# Mutational analysis of a minibinder against MraZ

The target is MraZ, a transcriptional regulator from Bacillota. Its binding site combines a sheet surface bearing aromatic and charged side chains with the helices and loops of the largely hydrophobic C-terminal region.

Target sequence: MAMYGEFTHRVDDKGRVVLPVSMREVLGDKFVIAKSVDSTLKILYLYTRKDWENIIESAARIAAKDRNKAVYVRLLSASGKDTELDSQNRVLIPIELRNYANLGKEAVLLGYNNRVEIWNKESYFSVIPDDSVISEEQAQEYADNVAAILEEIPLA

Starting minibinder, 67 residues: MLDIVFNPRASREEREEAFFEWLVEQVKFYERIVFLLERTGREEELEEFIENFGAELIRVAERLRRQ

Predicted starting complex, target first:
């Protein structure tokens, strides 16, 4: 089951953010929080421990062939920290990480592929408008087309 | 919405309507992620997203048909 969704949640005074059900079902109650050191974007990543280890292992293999990338892999590896949900399904984001991502009183949690991204709200909506990118009518048209394609796919 | 799609107590009509509504929301989400990844220059993630998203739609549709 993939972690798809976009949620705007409050960050409490201690730096806790509720994790939506769809994300908790994939991440579990223990996972890794990391900085986006591979990008100019200042965001936080949540990965399962297994996915995090695979990412680090894959990066290490690439770095063995390129000395400039070895420094990057070391920084990436150092950025990940084990964390866990509390009894109210909240992740505590330490002050260092909140400062890195410039998190305020609200954050956007974005799930796709195998990770959750935690964004400064204002930064996120400077890239994607608050309103939908496409109209309701366009979405329905696309959904009709997708449904028709899916009906033609034979059951395997 | 998937809770209705796979609810054995829901009628077939109710499950199919919920599936279509779910699909509309998936298309909206798809377009937002495509826009985001293009605007931020994250092309390898875009390719991965397109593949994974398509596979998920197929998986849900196949599960619905088996009901």
């Amino acid at each position: 089951m993939a972690m798809y969704g976009e949620f705007t949640h409050r960050v409490d005074d201690k730096g806790r953010v509720v994790l939506p059900v769809s994300m908790r079902e994939v991440l579990g109650d223990k996972f890794v929080i990391a900085k986006s050191v591979d990008s100019t974007l200042k965001i936080l990543y949540l990965y399962t421990r297994k996915d995090w280890e695979n990412i680090i292992e894959s990066a290490a293999r690439i770095a063995a062939k390129d000395r400039n990338k070895a420094v990057y892999v070391r920084l990436l590896s150092a950025s990940g920290k084990d964390t866990e949900l509390d009894s109210q399904n909240r992740v505590l984001i330490p002050i260092e990480l909140r400062n890195y991502a410039n998190l305020g009183k609200e954050a956007v949690l974005l799930g796709y592929n195998n990770r959750v991204e935690i964004w400064n709200k204002e930064s996120y909506f400077s890239v994607i408008p608050d309103d939908s990118v496409i109209s309701e009518e366009q979405a329905q048209e696309y959904a009709d087309n997708v449904a028709a394609i899916l009906e033609e796919i034979p059951l395997a | 919405m998937l809770d209705i799609v796979f609810n054995p107590r829901a009628s077939r009509e109710e499950r199919e309507e919920a599936f279509f509504e779910w699909l509309v929301e998936q298309v909206k989400f798809y377009e937002r992620i495509v826009f985001l990844l293009e605007r931020t220059g994250r092309e390898e993630e875009l390719e991965e997203f397109i593949e994974n998203f398509g596979a998920e739609l197929i998986r849900v549709a196949e599960r619905l048909r088996r009901q």

The binder meets this site through helices 2 and 3 and the loop between them. Each variant is made from the working design, the best so far, and compared with it. All structures and binding changes are computational predictions rather than observations.

## 1. V27W

V27W gives a far poorer predicted binder and is discarded. In helix 2, V27 rests against target A139, Y142 and A143. The variant cannot be placed reliably, which suggests that tryptophan is too bulky for this meeting of helices.

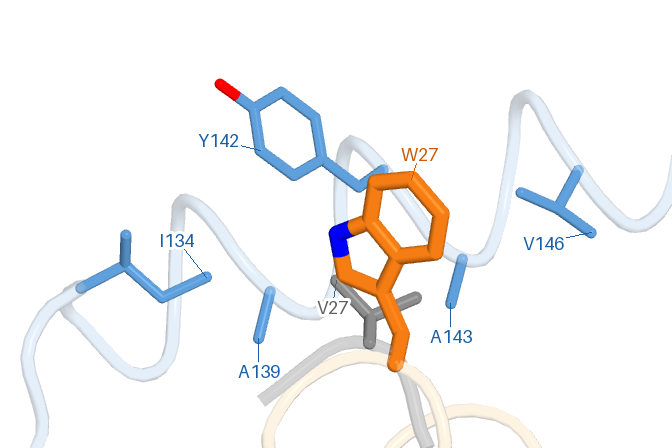
V27W overlaid on the earlier pose near target A139, Y142 and A143, with the old side chain gray, the new one orange and target residues blue. Only one of the repeated predictions is pictured each time, with dashes for its possible hydrogen bonds; the discussion ignores those that don't recur across predictions.

## 2. F53L

With F53L, predicted affinity falls sharply, and the starting design stays. F53, in helix 3, lies against target Y4 and shares a backbone hydrogen bond with it. No dependable complex emerges with leucine, perhaps because it cannot reproduce the aromatic contact.

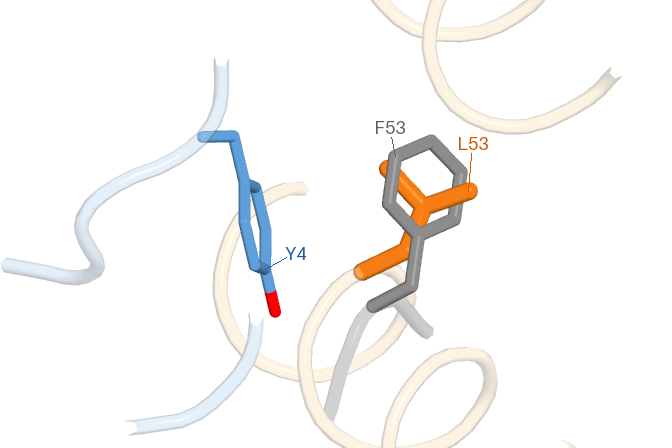
F53L superimposed on the earlier pose beside target Y4.

## 3. F20L+R32K

F20L+R32K scores above the start and becomes the working design. In helix 2, F20 lies against target A143 and D144, which leucine only grazes. K32 keeps the salt bridge to target E6 but loses arginine's hydrogen bonds to the backbone of target P129 and D131. Elsewhere, binder F19 gains contact with target L150. This comparison alone cannot assign the gain to either mutation.

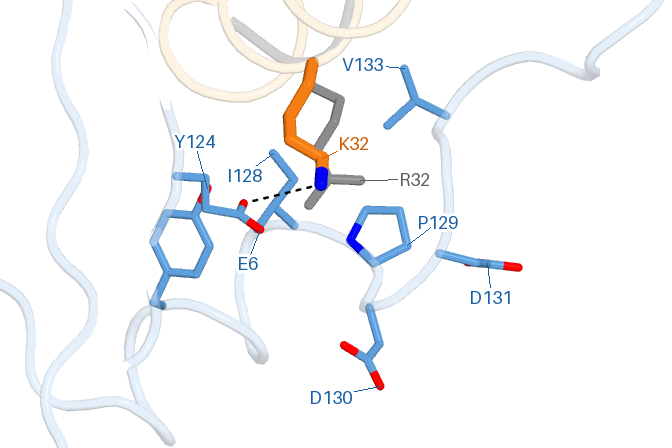
R32K among target E6, I128, P129 and D131.

## 4. V24I+L36Y

V24I+L36Y, both in helix 2, is inferior by the score and is dropped. Like valine, I24 touches target A139, Q140 and A143. Y36 keeps leucine's contacts with target W119 and V127, reaches target L110 and Y112, and hydrogen-bonds to target E117. However, binder F35 loses target I128 and binder T40 loses target L41, so the larger ring may gain contacts at its neighbors' expense.

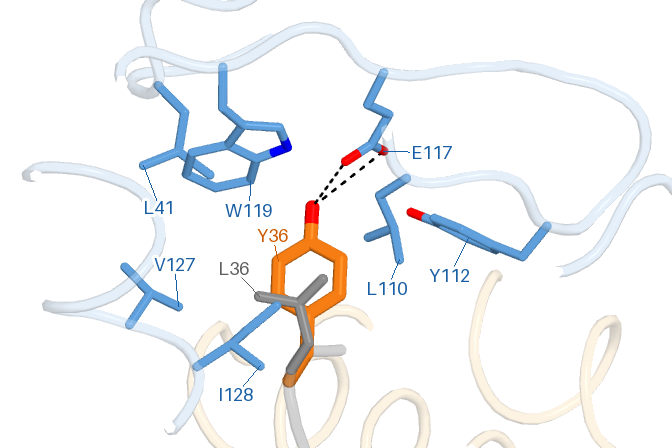
L36Y with target Y112, E117, W119 and V127.

## 5. V24A+E48D+F53Y

V24A+E48D+F53Y is computed to be strongly unfavorable and is not kept. A24 retains target A139 but no longer reaches Q140 or A143. In helix 3, the shorter D48 scarcely meets target N113, while Y53 makes fuller contact with target Y4. Lost packing at the shortened side chains is a plausible cause, although no mutation is isolated.

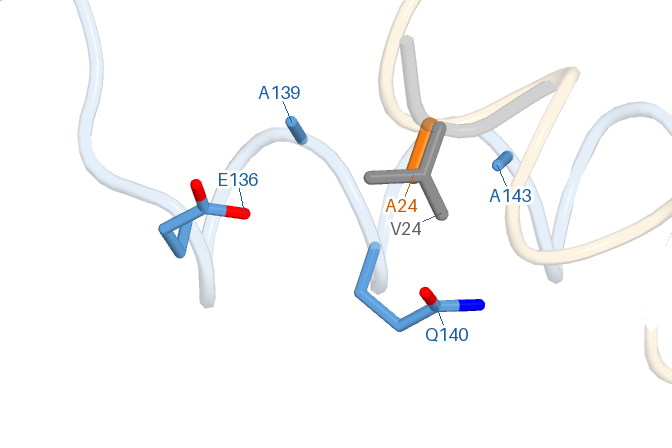
V24A facing target A139, Q140 and A143.

## 6. E45I+F49Y

E45I+F49Y scores far below the working design and is rejected. In helix 3, E45 forms a salt bridge with target R115, and F49 sits against target Y4 and Y112. The variant's placement is uncertain. Removing the charge, adding a hydroxyl to a snug aromatic cluster, or both could be responsible.

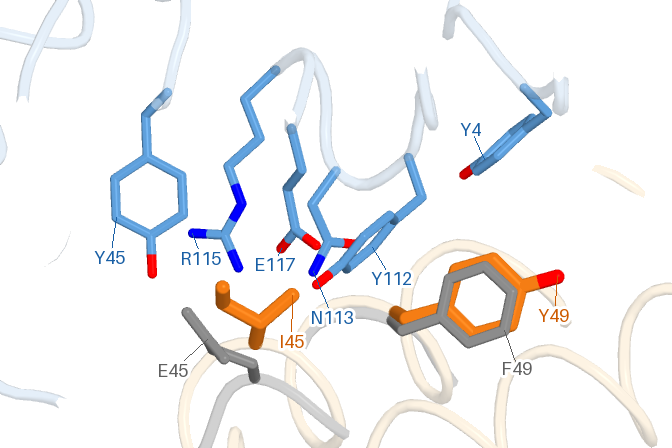
E45I+F49Y overlaid on the earlier pose near target Y4, Y112 and R115.

## 7. F49M

F49M makes a much poorer predicted binder, so phenylalanine stays. No reliable binding geometry is found. Flexible methionine presumably cannot replace the flat ring that F49 presents to target Y4 and Y112, despite being hydrophobic too.

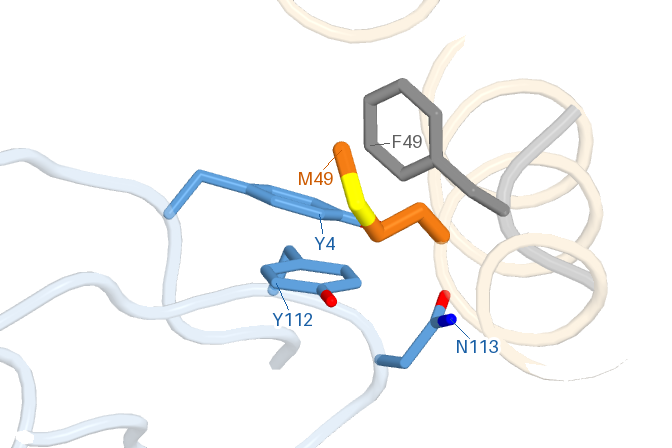
F49M superimposed on the earlier pose with target Y4, Y112 and N113.

## 8. R39K

R39K leaves predicted affinity about level and is not adopted. Late in helix 2, R39 only brushes target S126 and V127, whereas lysine settles against V127. Binder F19 meanwhile loses target L150. A swap that preserves charge appears to matter little at this peripheral position.

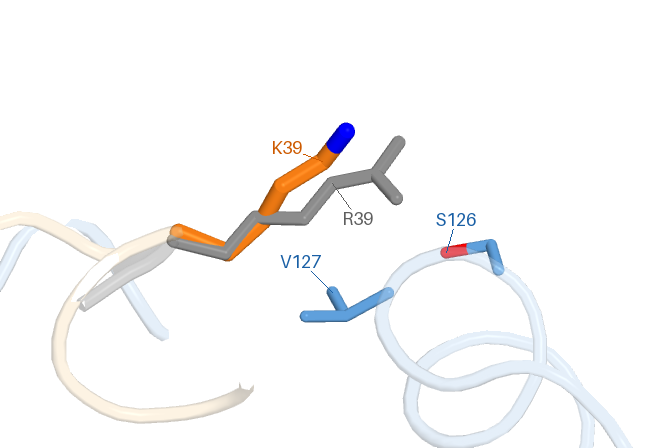
R39K beside target S126 and V127.

## 9. K32R

With the reversion K32R, predicted affinity rises, and this variant becomes the working design. Arginine keeps the salt bridge to target E6, regains target V133 and again hydrogen-bonds to the backbone of target P129 and D131. Its branched guanidinium group probably ties the target's strand and loop together in a way lysine cannot.

Only F20L now separates the working design from the start, so that mutation is itself computed to be favorable. Leucine's sparse contacts do not explain why.

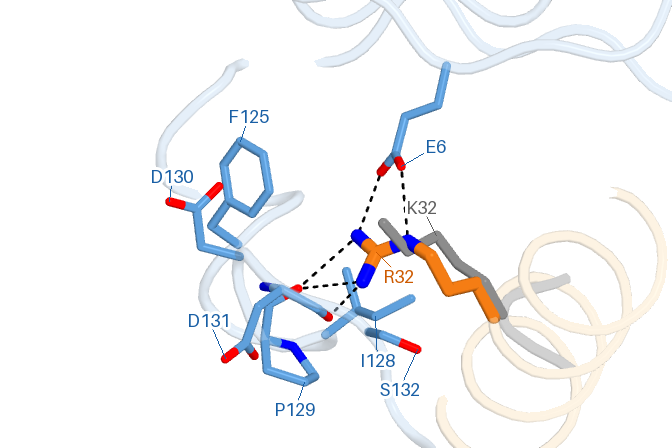
K32R with target E6, I128, P129 and D131.

## 10. V27W+E45H

V27W+E45H is markedly inferior by the score and is set aside. W27 touches target Y142 and V146 but gives up valine's contacts with A139 and A143. H45 loses the salt bridge to target R115. Binder V24 and F53 also lose contacts, consistent with a bulky ring disturbing the fit. Since V27W was already unfavorable alone, histidine's share is unclear.

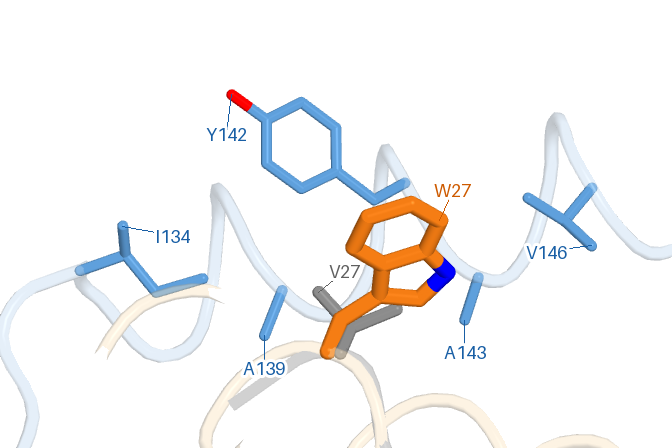
V27W near target A139, Y142, A143 and V146.

## 11. R32M+A61Q

For R32M+A61Q, predicted affinity falls steeply, and neither mutation is retained. No trustworthy pose results. Methionine cannot make R32's polar links to target E6 and the loop backbone, while glutamine may crowd the spot where A61, in helix 3, meets target L150.

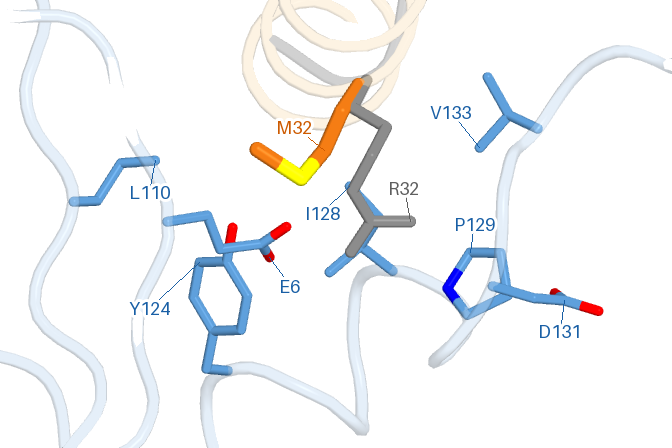
R32M overlaid on the earlier pose among target E6, P129 and D131.

## 12. K28R+F35R+R42D

K28R+F35R+R42D yields a far poorer predicted binder and is discarded. In the working design, K28 pairs with target E136, F35 covers target I128, P129 and V133, and loop residue R42 bonds to target Y112 and E117. The variant's geometry is unresolved, but D42 could repel target E117, and R35 would bring charge onto a hydrophobic patch.

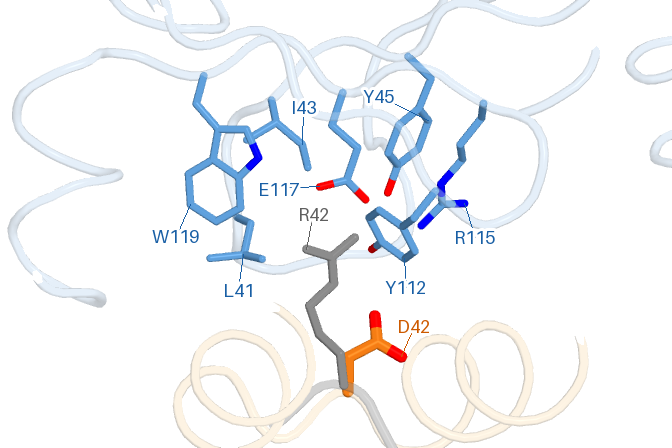
R42D superimposed on the earlier pose near target Y112, R115 and E117.

## 13. F53L

F53L, now in the background containing F20L, again scores far below the working design and is dropped. F53 still leans on target Y4, and the leucine variant again lacks a credible pose, supporting the inference that the ring matters here.

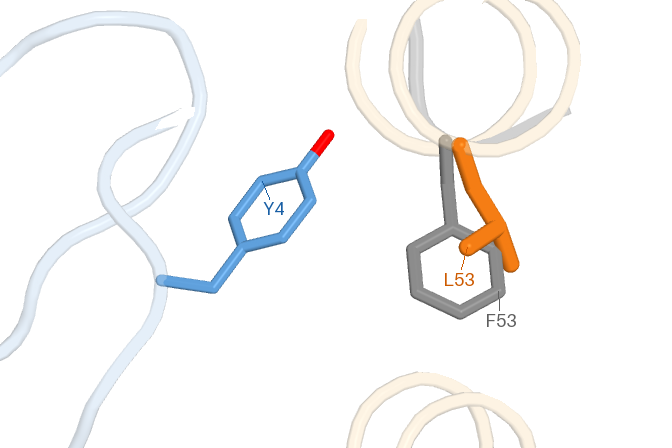
F53L laid over the earlier pose next to target Y4.

## 14. I58V

I58V is computed to be roughly neutral, and isoleucine remains. In helix 3, I58 contacts target I153, whereas valine only skims target L150 and I153. The packing supplied by the extra carbon seems to contribute little.

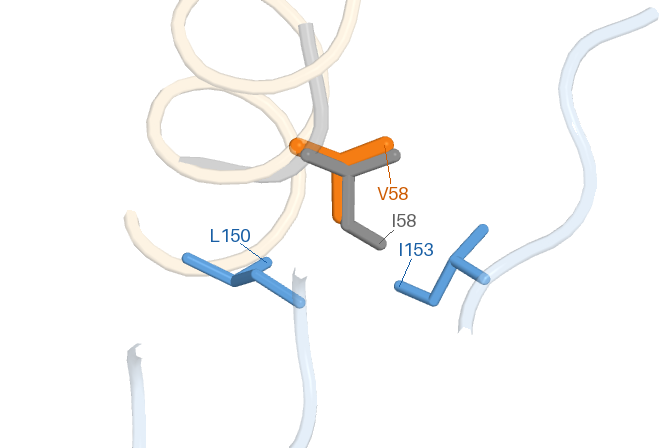
I58V beside target L150 and I153.

## 15. E31F+F35E+E56Q

E31F+F35E+E56Q is greatly inferior by the score and is rejected. Beforehand, binder E31 touches target I134, binder F35 covers the target loop around I128, and binder E56 meets target A2 and Y4. The variant has no well-defined placement. Glutamate on F35's hydrophobic patch is a likely liability, though the mutations cannot be separated here.

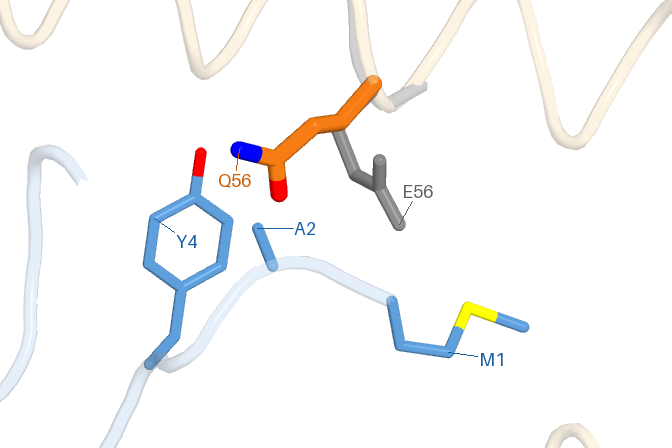
E56Q overlaid on the earlier pose with target M1, A2 and Y4.

## 16. E31Y+I33A+F35L

E31Y+I33A+F35L, all in helix 2, scores about even with the working design and is not carried forward. Y31 extends beyond target I134 to V133 and Y142. A33 loses isoleucine's hold on target L110 and Y112, and L35 keeps only target I128. Added aromatic packing may offset the losses at the smaller side chains.

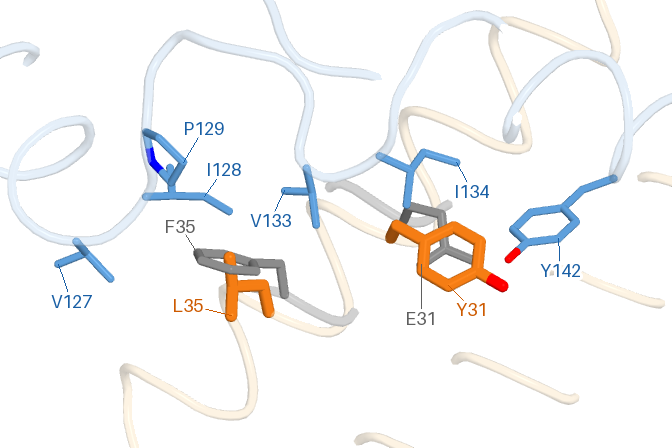
E31Y+F35L with target I128, V133, I134 and Y142.

## 17. F29R+I33V+E62M

With F29R+I33V+E62M, predicted affinity falls a long way, so the working design stands. Binder F29 and I33 together cover target Y4, G5, L110 and Y112, while binder E62 touches target L155. The variant cannot be positioned with confidence. Burying arginine against the sheet may be the main cost, but it is not tested alone.

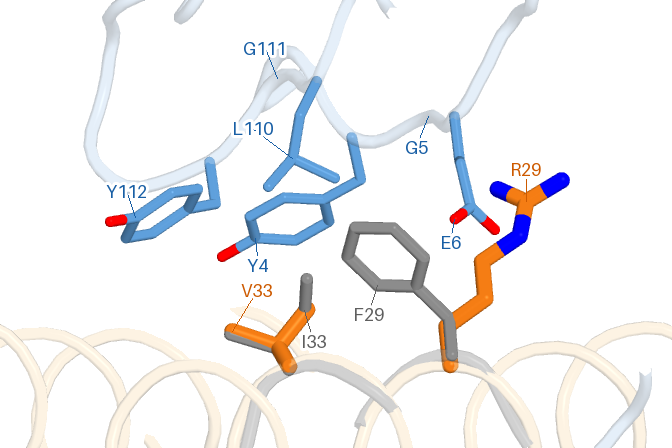
F29R+I33V superimposed on the earlier pose near target Y4, G5, L110 and Y112.

## 18. A61S

A61S is computed to be highly unfavorable and is not adopted. Binder A61 rests against target L150, and no convincing complex is obtained with serine. That modest contact does not explain so large an effect.

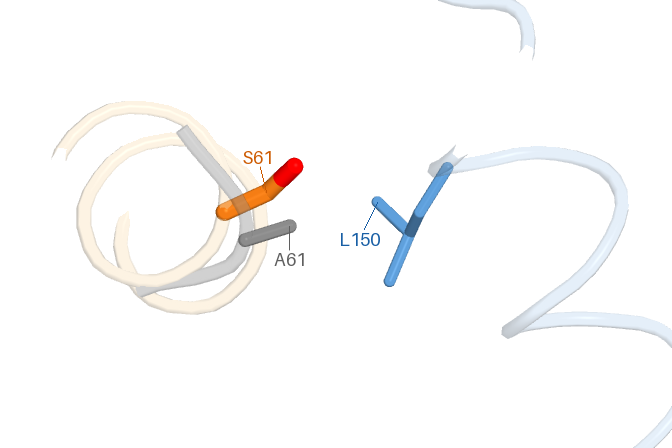
A61S overlaid on the earlier pose beside target L150.

## 19. E31F+A61S+E62Q

E31F+A61S+E62Q is a better predicted binder and becomes the working design. F31 keeps target I134 and adds Y142, placing a ring on a hydrophobic surface. Q62 stays against target L155 and gains a hydrogen bond to the backbone of target P154. S61 touches target L150, as alanine did.

Because A61S alone was strongly unfavorable, the gain probably comes from E31F, E62Q or both. The contacts do not reveal why serine is tolerated in their company.

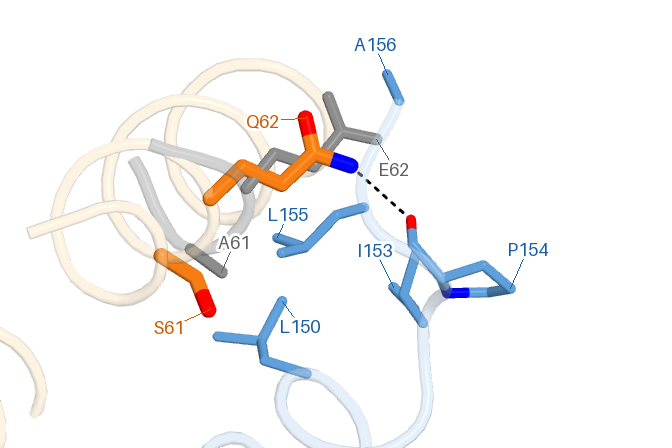
A61S+E62Q with target L150, P154 and L155.

## The final design and what the predictions favor

The best design overall is variant 19, which differs from the start by F20L+E31F+A61S+E62Q. It scores far above the starting design, and its interface is modelled with confidence.

Final sequence: MLDIVFNPRASREEREEAFLEWLVEQVKFYFRIVFLLERTGREEELEEFIENFGAELIRVSQRLRRQ

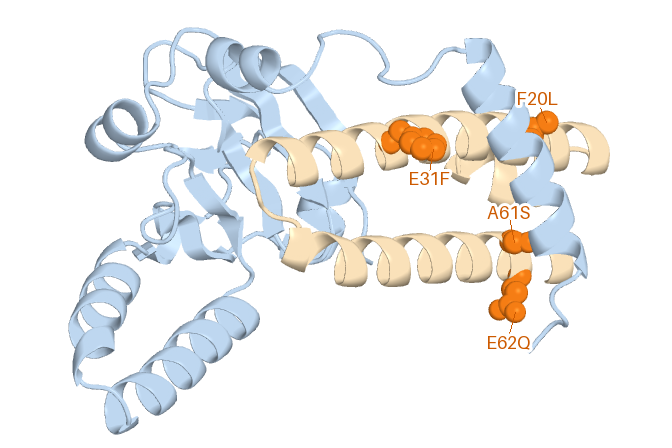
The final complex, with the target pale blue, the binder pale orange and side chains that differ from the start as orange spheres.

The predictions favor a hydrophobic face on binder helix 2, sized to fit the target. Compact V24 and V27 suit the target helix around A139 and A143, F29 covers the sheet near target L110, and F31 and F35 lie along the target loop from I128 to I134. Leucine is preferred to phenylalanine at binder position 20. On helix 3, phenylalanine is favored at positions 49 and 53, near target Y112 and Y4, although F53 has no steady contact in the final model.

Among polar residues, arginine at binder position 32 has the clearest support, linking target E6 to the loop backbone. The final model also pairs binder K28, R42 and E45 with target E136, E117 and R115, respectively, and binder Q62 with the backbone of target P154, though none of these is tested alone.

Binder positions 39 and 58 accept conservative changes. The predictions argue directly against tryptophan at 27, methionine at 49, leucine at 53 and serine at 61 on its own. Less directly, they discourage trimming V24, enlarging L36, placing charge at 29 or 35, and breaking the salt bridges.